User: A phenylalanine on a loop marks this site on the bacterial mycofactocin system protein MftB. How does this 90-residue minibinder meet it?

Target: MQSKPETRYKLAPGSQVREEDFGLLFYTMAGPRLYFLSCGGLLDRYFFNGEITLEKWMRHNRGRDAVSKALMLSLINSLNQLKEKGVIIEC

Starting binder: HAKFKDYYIYLLKNATLDDALEAVEKFMEEKGFTKLEESDIEKSKASNGNLIYVLYITARDEDGRIYELAVLIYFPSPTTARVYIFVFEL

Folding the sequences together gives this model.
């Protein structure tokens, strides 16, 4: 189990997300600033509605063949970076 | 706290970064924006290795309102630029 796969995330107030072919593009009203997450299609904008954990999301959207532990850690790390920048919040 | 107003997307064929930056200048001229300040250009790569550049321009319109233009320039190939301009009123 990853240290934070049980966490749910939603957009921080004033943040928006767009799906682009290079990844997810976030923009914040604070600043304002742009951030992007290159996730290879593993996440989409609906992950950030605060209703599902990363673990459950991967199980439901990637099927029974789970994403590697290394990739899961990379995603968690990227989500934590966005949280530290105030783009998303834990819920 | 900025207020999002709109965004614009342009596709430039056979374009360098300098061409993309020139297109941003022409966008500003067309909208009546005067540049007050410009950030450094932040270079990054998408997961597929394609280049992304980000910069921010503080601008004033003809009515004296102040905006931040958040500019992202993505190269889906070495010679094609896709220019995003997000307009926020400060």
């Amino acid at each position: 189990m990853q240290s934070k796969p049980e966490t749910r995330y939603k957009l921080a107030p004033g943040s928006q997300v767009r799906e682009e072919d290079f990844g997810l593009l976030f923009y914040t009203m604070a600043g304002p600033r742009l951030y992007f997450l290159s996730c290879g299609g593993l996440l989409d904008r609906y992950f950030f509605n605060g209703e599902i954990t990363l673990e459950k999301w991967m199980r439901h959207n990637r099927g029974r063949d789970a994403v590697s532990k290394a990739l899961m850690l990379s995603l968690i790390n990227s989500l934590n970076q966005l949280k530290e920048k105030g783009v998303i919040i834990e819920c | 706290h900025a207020k999002f107003k709109d965004y614009y997307i342009y596709l430039l064929k056979n374009a360098t970064l300098d061409d993309a930056l020139e297109a941003v200048e022409k966008f500003m001229e067309e909208k009546g924006f005067t540049k007050l300040e410009e950030s450094d250009i932040e270079k990054s790569k998408a997961s597929n290795g394609n280049l992304i550049y980000v910069l921010y321009i503080t601008a004033r319109d003809e009515d004296g309102r102040i905006y931040e233009l958040a500019v992202l320039i993505y190269f889906p190939s070495p010679t094609t630029a896709r220019v995003y301009i997000f307009v926020f009123e400060l």

Advisor: The binder lays its strands over that residue, Phe22, and over Leu25, Tyr27, Leu34 and Phe36 on the target's strands. The structures are predicted, and every verdict on binding is computed from them rather than measured.

User: Binder Glu68, on strand 5, rests against target Pro32. Rate Glu68Ile as positive, negative or null for affinity.

Advisor: Positive, by prediction. Ile68 touches the same proline, so the likely benefit is removing a charge from beside a nonpolar ring. This candidate becomes the baseline, the design that further mutations build on.

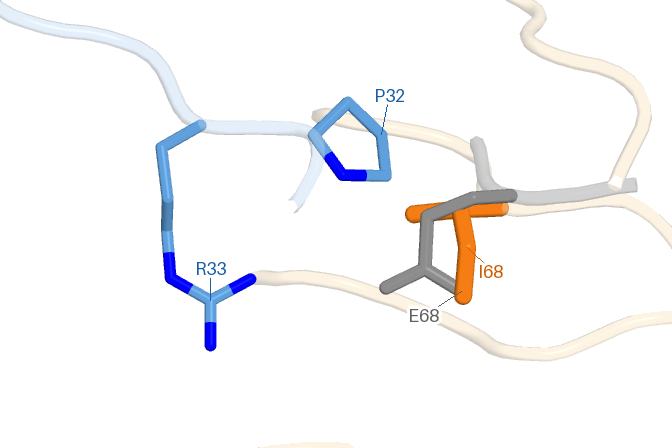
Glu68Ile beside target Pro32 and Arg33, with the old side chain gray, the new one orange and target residues blue. The close-ups each come from a single predicted structure, whose polar contacts are dashed; some don't hold up in repeat predictions, and the text doesn't count them.

User: Binder Phe4, on strand 1, touches target Tyr27 and Met29, and Ile68 meets target Pro32. Is Phe4Leu+Ile68Ala stronger or weaker than the baseline?

Advisor: Weaker, as modelled. Leu4 keeps Tyr27 but loses Met29, while Ala68 still reaches Pro32. Reduced nonpolar coverage may be the cost, though neither mutation can be blamed alone.

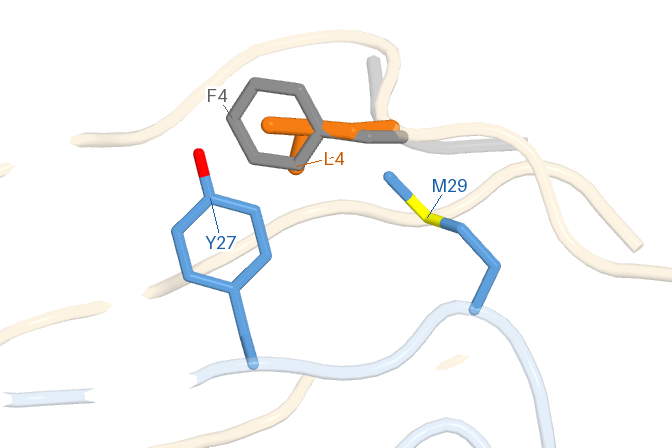
Phe4Leu with target Tyr27 and Met29.

User: Binder Val54, on strand 4, grazes target Leu34, and Arg82, on strand 6, forms a salt bridge with target Asp21. Does Val54Ile+Arg82Lys retain, exceed or fall short of baseline binding?

Advisor: It is predicted to exceed it, and both mutations are carried forward. Ile54 settles against Leu34 and Lys82 keeps the bridge. Elsewhere, binder Ser47 gains a hydrogen bond to target Ser38, while binder Leu72 leaves target Leu25. Isoleucine's extra carbon may fill a gap, but its effect is not isolated.

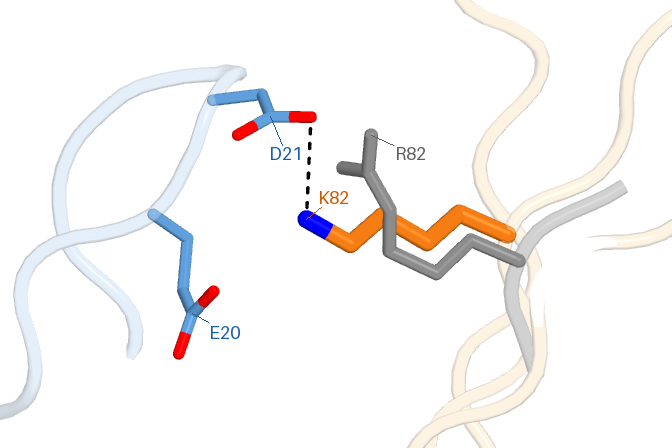
Arg82Lys with target Glu20 and Asp21.

User: Binder Tyr7, on strand 1, and Ser47, in a loop, touch and hydrogen-bond to target Arg18 and Ser38 respectively. If the baseline acquires Tyr7Leu+Ser47His, which way does binding move?

Advisor: Upward, in the prediction, so both join the baseline. Leu7 lies against Arg18, His47 keeps the contact and backbone bond with Ser38, and binder Leu72 regains target Leu25. Two side-chain hydrogen bonds disappear, so the contacts do not readily explain the gain.

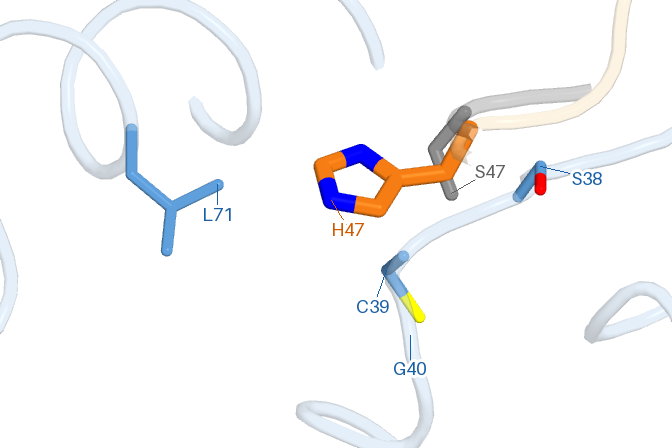
Ser47His with target Ser38, Cys39, Gly40 and Leu71.

User: Binder Phe86, on strand 6, contacts target Arg18, Leu25, Tyr27 and Leu34. Would Phe86Val make the binder better?

Advisor: Probably not; predicted binding is worse. Val86 reaches only Tyr27 and Leu34. Binder Leu72 loses Leu25, and binder Ile54 shifts from Leu34 to target Phe36. A short side chain that branches next to the backbone seems a poor fit for this patch.

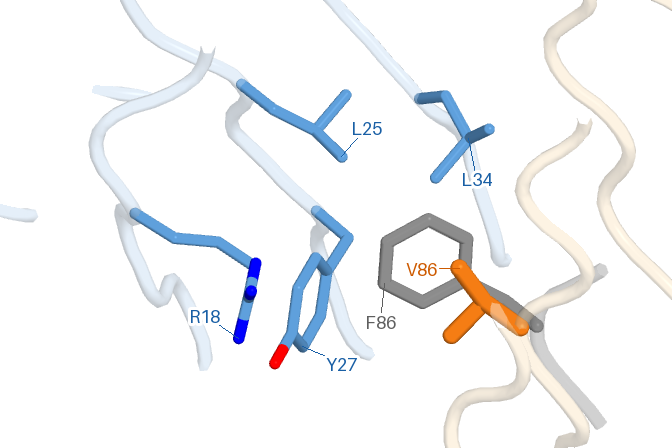
Phe86Val with target Arg18, Leu25, Tyr27 and Leu34.

User: Along the strand from Phe86 and its patch, binder Phe88 covers target Tyr27, Met29 and Pro32. Is Phe86Met+Phe88Thr neutral for binding?

Advisor: No, it is predicted to be highly detrimental. Met86 touches target Tyr27, Pro32 and Leu34, and Thr88 only Pro32. Binder His1 loses target Met29 and Ala30, and binder Ala2 loses its backbone hydrogen bond to Met29. Removing both rings appears to unseat the binder's N-terminus too.

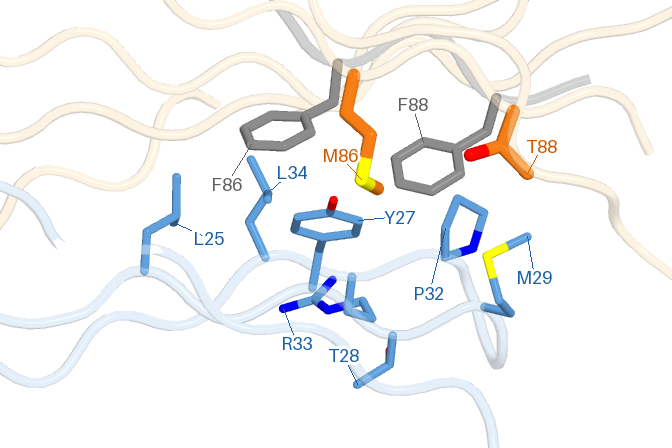
Phe86Met+Phe88Thr with target Leu25, Tyr27, Met29, Pro32 and Leu34.

User: Binder Tyr74, on strand 5, leans on target Phe22, while Phe86 spans target Arg18, Leu25, Tyr27 and Leu34. Is Tyr74His+Phe86Ile positive, negative or null for affinity?

Advisor: Negative, as computed. His74 keeps Phe22 and adds a hydrogen bond to target Asp21, but Ile86 gives up Arg18 and Leu25. Isoleucine branches as valine does and may fit poorly for the same reason.

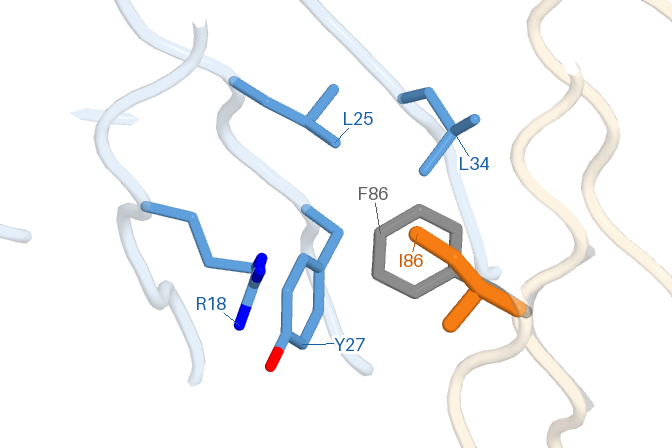
Phe86Ile with target Arg18, Leu25, Tyr27 and Leu34.

User: Binder Ile9, on strand 1, only brushes target Arg18, and the terminal Leu90 hardly reaches target Pro32. Is Ile9Trp+Leu90Phe a stronger binder or a weaker one?

Advisor: A weaker one is predicted. Phe90 now rests on Pro32, but Trp9 finds no steady partner on the target. Its bulk may be awkward to house, though the contacts leave the loss unexplained.

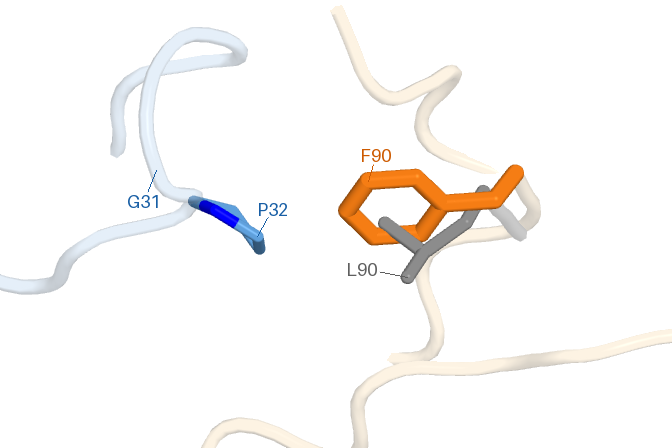
Leu90Phe with target Gly31 and Pro32.

User: Binder Ser44, on strand 3, touches target Phe36, and Ile68 touches target Pro32. Does Ser44Gly+Ile68Ser match, beat or trail the baseline?

Advisor: It matches it in predicted binding and is not kept. Gly44 scarcely meets Phe36, but binder Ile54 picks up that ring. Ser68 still touches Pro32, which fits the idea that shedding glutamate matters more there than gaining isoleucine.

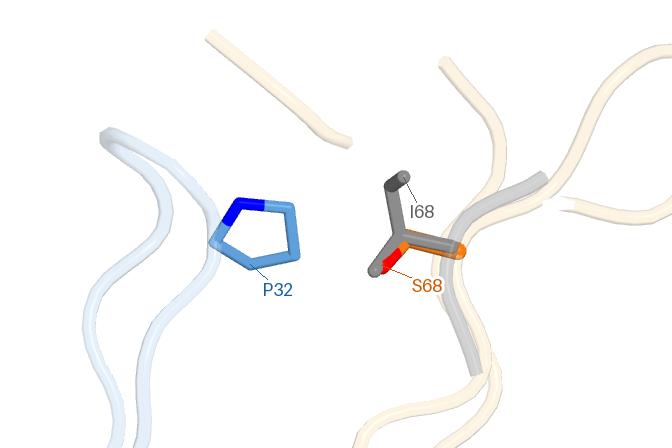
Ile68Ser with target Pro32.

User: Binder Phe86 and Phe88 share target Tyr27 within their neighboring patches. Where would Phe86Met+Phe88Glu send binding?

Advisor: Sharply downward, by prediction. Met86 holds only Tyr27 and Glu88 only target Pro32, and the binder's N-terminal contacts with target Met29 and Ala30 vanish again. A new salt bridge from binder Lys82 to target Glu20 apparently cannot repay the lost packing and a charge on nonpolar surface.

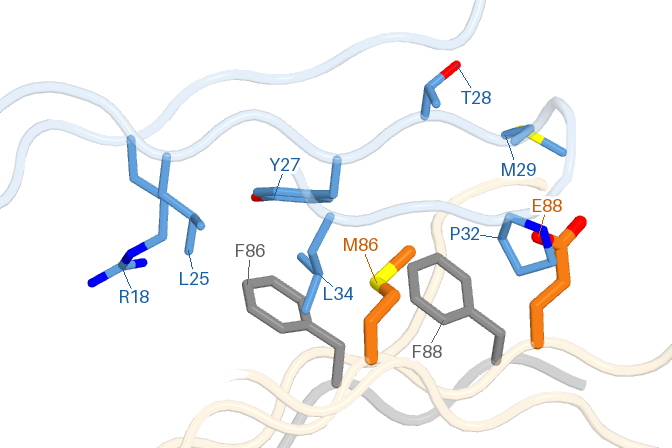
Phe86Met+Phe88Glu with target Arg18, Leu25, Tyr27, Met29, Pro32 and Leu34.

User: Binder His1 lies on target Met29 and Ala30, and Phe86's partners include target Arg18. Would His1Val+Phe86Trp be an improvement?

Advisor: Probably not; modelled binding is worse. Val1 keeps only Met29, while Trp86 holds target Leu25, Tyr27 and Leu34 but misses Arg18. The larger ring may fit less well, although either mutation could be responsible.

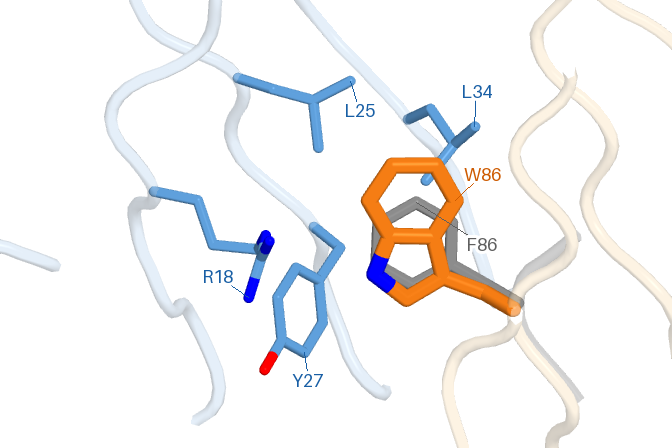
Phe86Trp with target Arg18, Leu25, Tyr27 and Leu34.

User: With binder His1 on target Met29 and Ala30, and Ser44 on target Phe36, is His1Met+Ser44Tyr a neutral change?

Advisor: Yes, it is predicted to be neutral, so the baseline stands. Both new side chains keep the old partners. Position 44 seems to accept side chains as different as glycine and tyrosine.

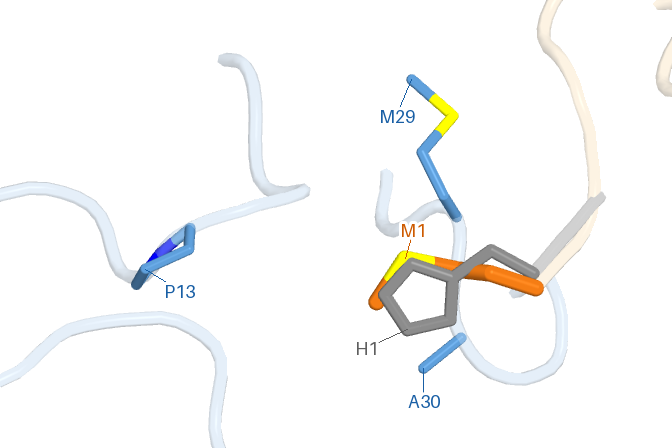
His1Met with target Pro13, Met29 and Ala30.

User: Binder Tyr56, on strand 4, touches target Arg33 and hydrogen-bonds to the backbone of target Leu34, while His1 covers target Met29 and Ala30. Rate His1Trp+Tyr56Ile as positive, negative or null.

Advisor: Null is the expected effect. Trp1 adds target Pro13 and Gly14, whereas Ile56 merely skims target Pro32, and binder Glu42 loses its salt bridge to Arg33. Gains and losses may cancel, or neither may matter much.

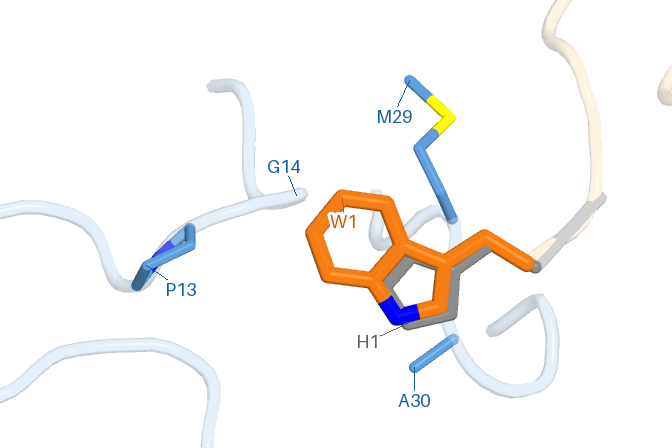
His1Trp with target Pro13, Gly14, Met29 and Ala30.

User: Binder Tyr74 meets target Phe22, and Phe86 meets target Arg18, Leu25, Tyr27 and Leu34. Is Tyr74His+Phe86Leu stronger or weaker than the baseline?

Advisor: Neither; predicted binding is about equal, and the baseline stays. His74 keeps Phe22, and Leu86 keeps only Tyr27 and Leu34. This candidate differs from the weaker Tyr74His+Phe86Ile only at position 86, where the partners are identical. Shape therefore seems to matter, perhaps because leucine branches farther from the backbone.

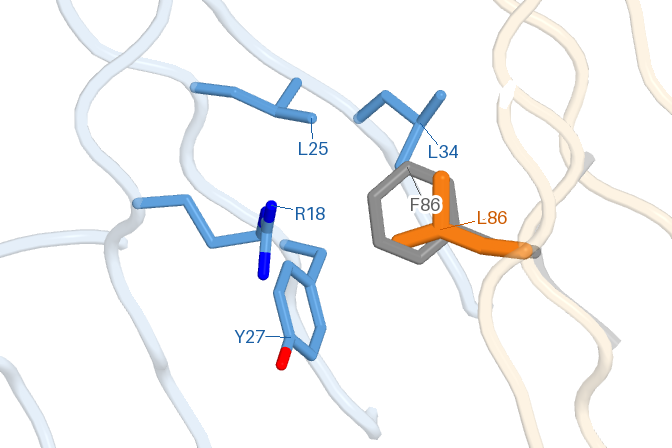
Phe86Leu with target Arg18, Leu25, Tyr27 and Leu34.

User: Binder Ala70, on strand 5, sits against target Leu34. Does Ala70Ile retain, exceed or fall short of baseline binding?

Advisor: It falls short in the prediction. Ile70 reaches target Pro32 and Arg33 as well as Leu34, while binder Leu72 replaces binder Ile54 against Leu34. The extra bulk probably crowds its neighbors despite the added contacts.

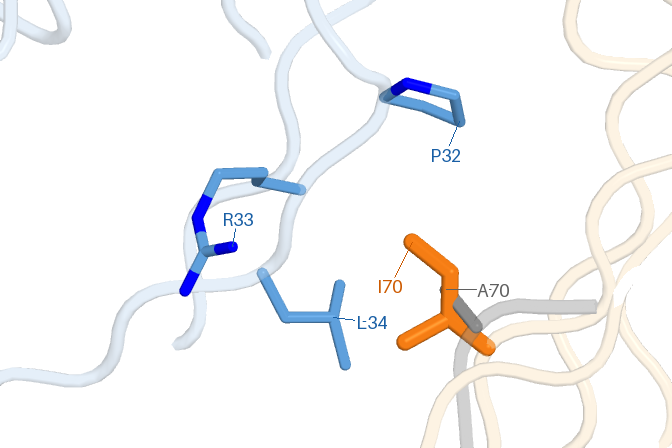
Ala70Ile with target Pro32, Arg33 and Leu34.

User: In the binder's loops, Ser39 has no steady target contact, and His47 touches target Ser38 and bonds to it through the backbone. Which way would Ser39Asp+His47Ser move binding?

Advisor: Probably nowhere; the prediction stays flat. Asp39 just grazes target Arg33, and Ser47 restores a side-chain hydrogen bond to Ser38. Histidine thus looks dispensable, perhaps because either residue supplies the backbone bond.

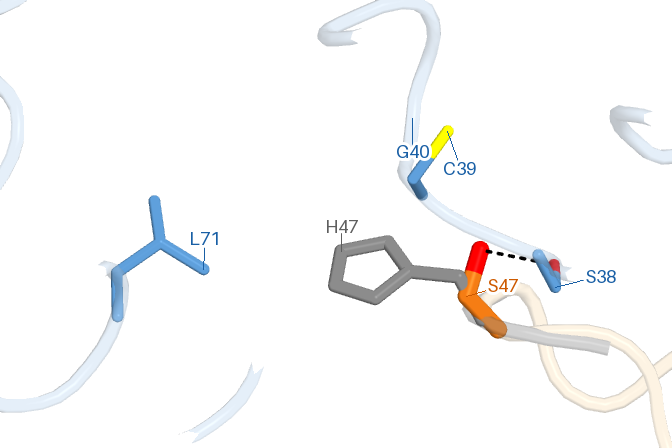
His47Ser with target Ser38, Cys39, Gly40 and Leu71.

User: Binder Ile52, on strand 4, bridges target Phe22 and Phe36, and Phe86 fills the patch around target Leu25. Would Ile52Val+Phe86Ile improve the binder?

Advisor: Probably not; computed binding is worse. Val52 loses Phe22, Ile86 again holds only target Tyr27 and Leu34, and binder Leu72 leaves Leu25. This fits a poor match for isoleucine at 86, leaving the share of Val52 uncertain.

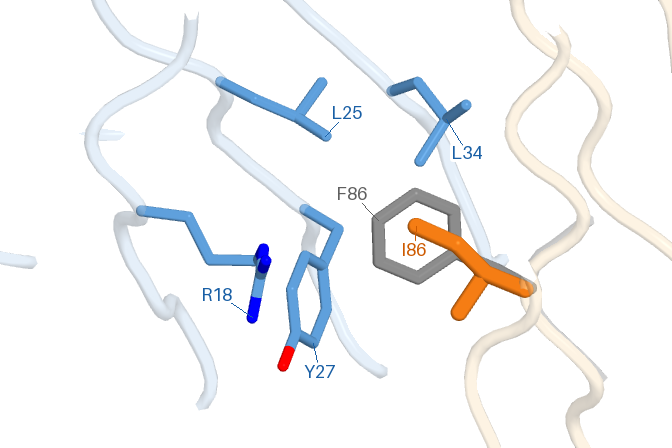
Phe86Ile with target Arg18, Leu25, Tyr27 and Leu34.

User: Binder Ile52 touches target Phe22 and Phe36, and Phe88 covers target Tyr27, Met29 and Pro32. Is Ile52Val+Phe88Pro neutral?

Advisor: No, the predicted loss is large. Val52 keeps only Phe36, Pro88 hardly reaches Tyr27, and the binder's N-terminus again lets go of target Met29 and Ala30. Proline suits strands poorly, but threonine and glutamate at 88 accompany the same release, suggesting the missing aromatic ring as a common cause.

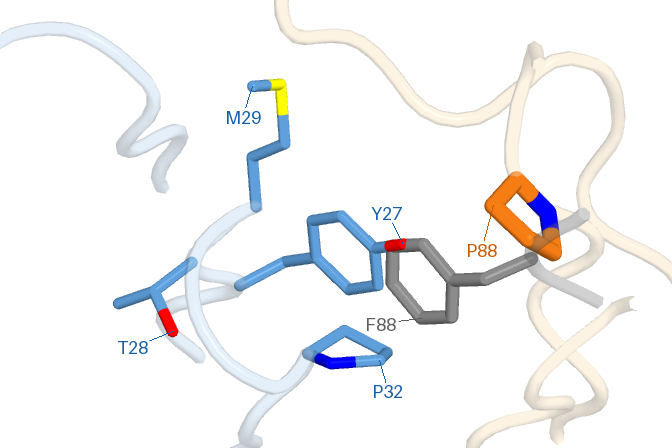
Phe88Pro with target Tyr27, Thr28, Met29 and Pro32.

User: Which candidate is best overall?

Advisor: The one carrying Tyr7Leu+Ser47His+Val54Ile+Glu68Ile+Arg82Lys. It is predicted to bind far better than the start, with a confidently modelled interface.

Final binder: HAKFKDLYIYLLKNATLDDALEAVEKFMEEKGFTKLEESDIEKSKAHNGNLIYILYITARDEDGRIYILAVLIYFPSPTTAKVYIFVFEL

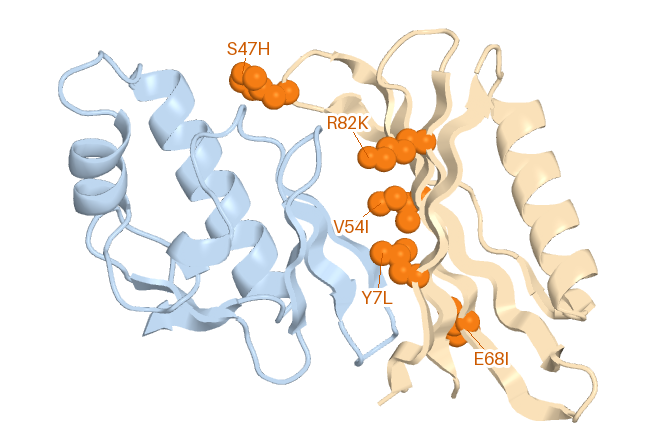
The final complex, with the target pale blue, the binder pale orange and side chains that differ from the start as orange spheres.

User: What does this target want from a binder?

Advisor: The predictions favor a closely fitted, largely nonpolar sheet face. Binder Phe88 belongs over target Tyr27, Met29 and Pro32: every candidate lacking it fares far worse, although each carries a second mutation. Binder position 86 favors phenylalanine and appears to tolerate leucine, but not valine or isoleucine.

Around them, the favored design surrounds target Phe22 with binder Ile52, Leu72, Tyr74 and Tyr84, and meets target Leu34 with binder Ile54 and a small Ala70. Its polar links include binder Lys82 to target Asp21, and backbone bonds from binder positions 2 and 47 to target Met29 and Ser38. Binder positions 1, 44 and 47 look permissive.

The predictions argue against glutamate at binder position 68, added bulk at 70 and removing the ring at 88. Extra contacts alone are no sign of a better fit.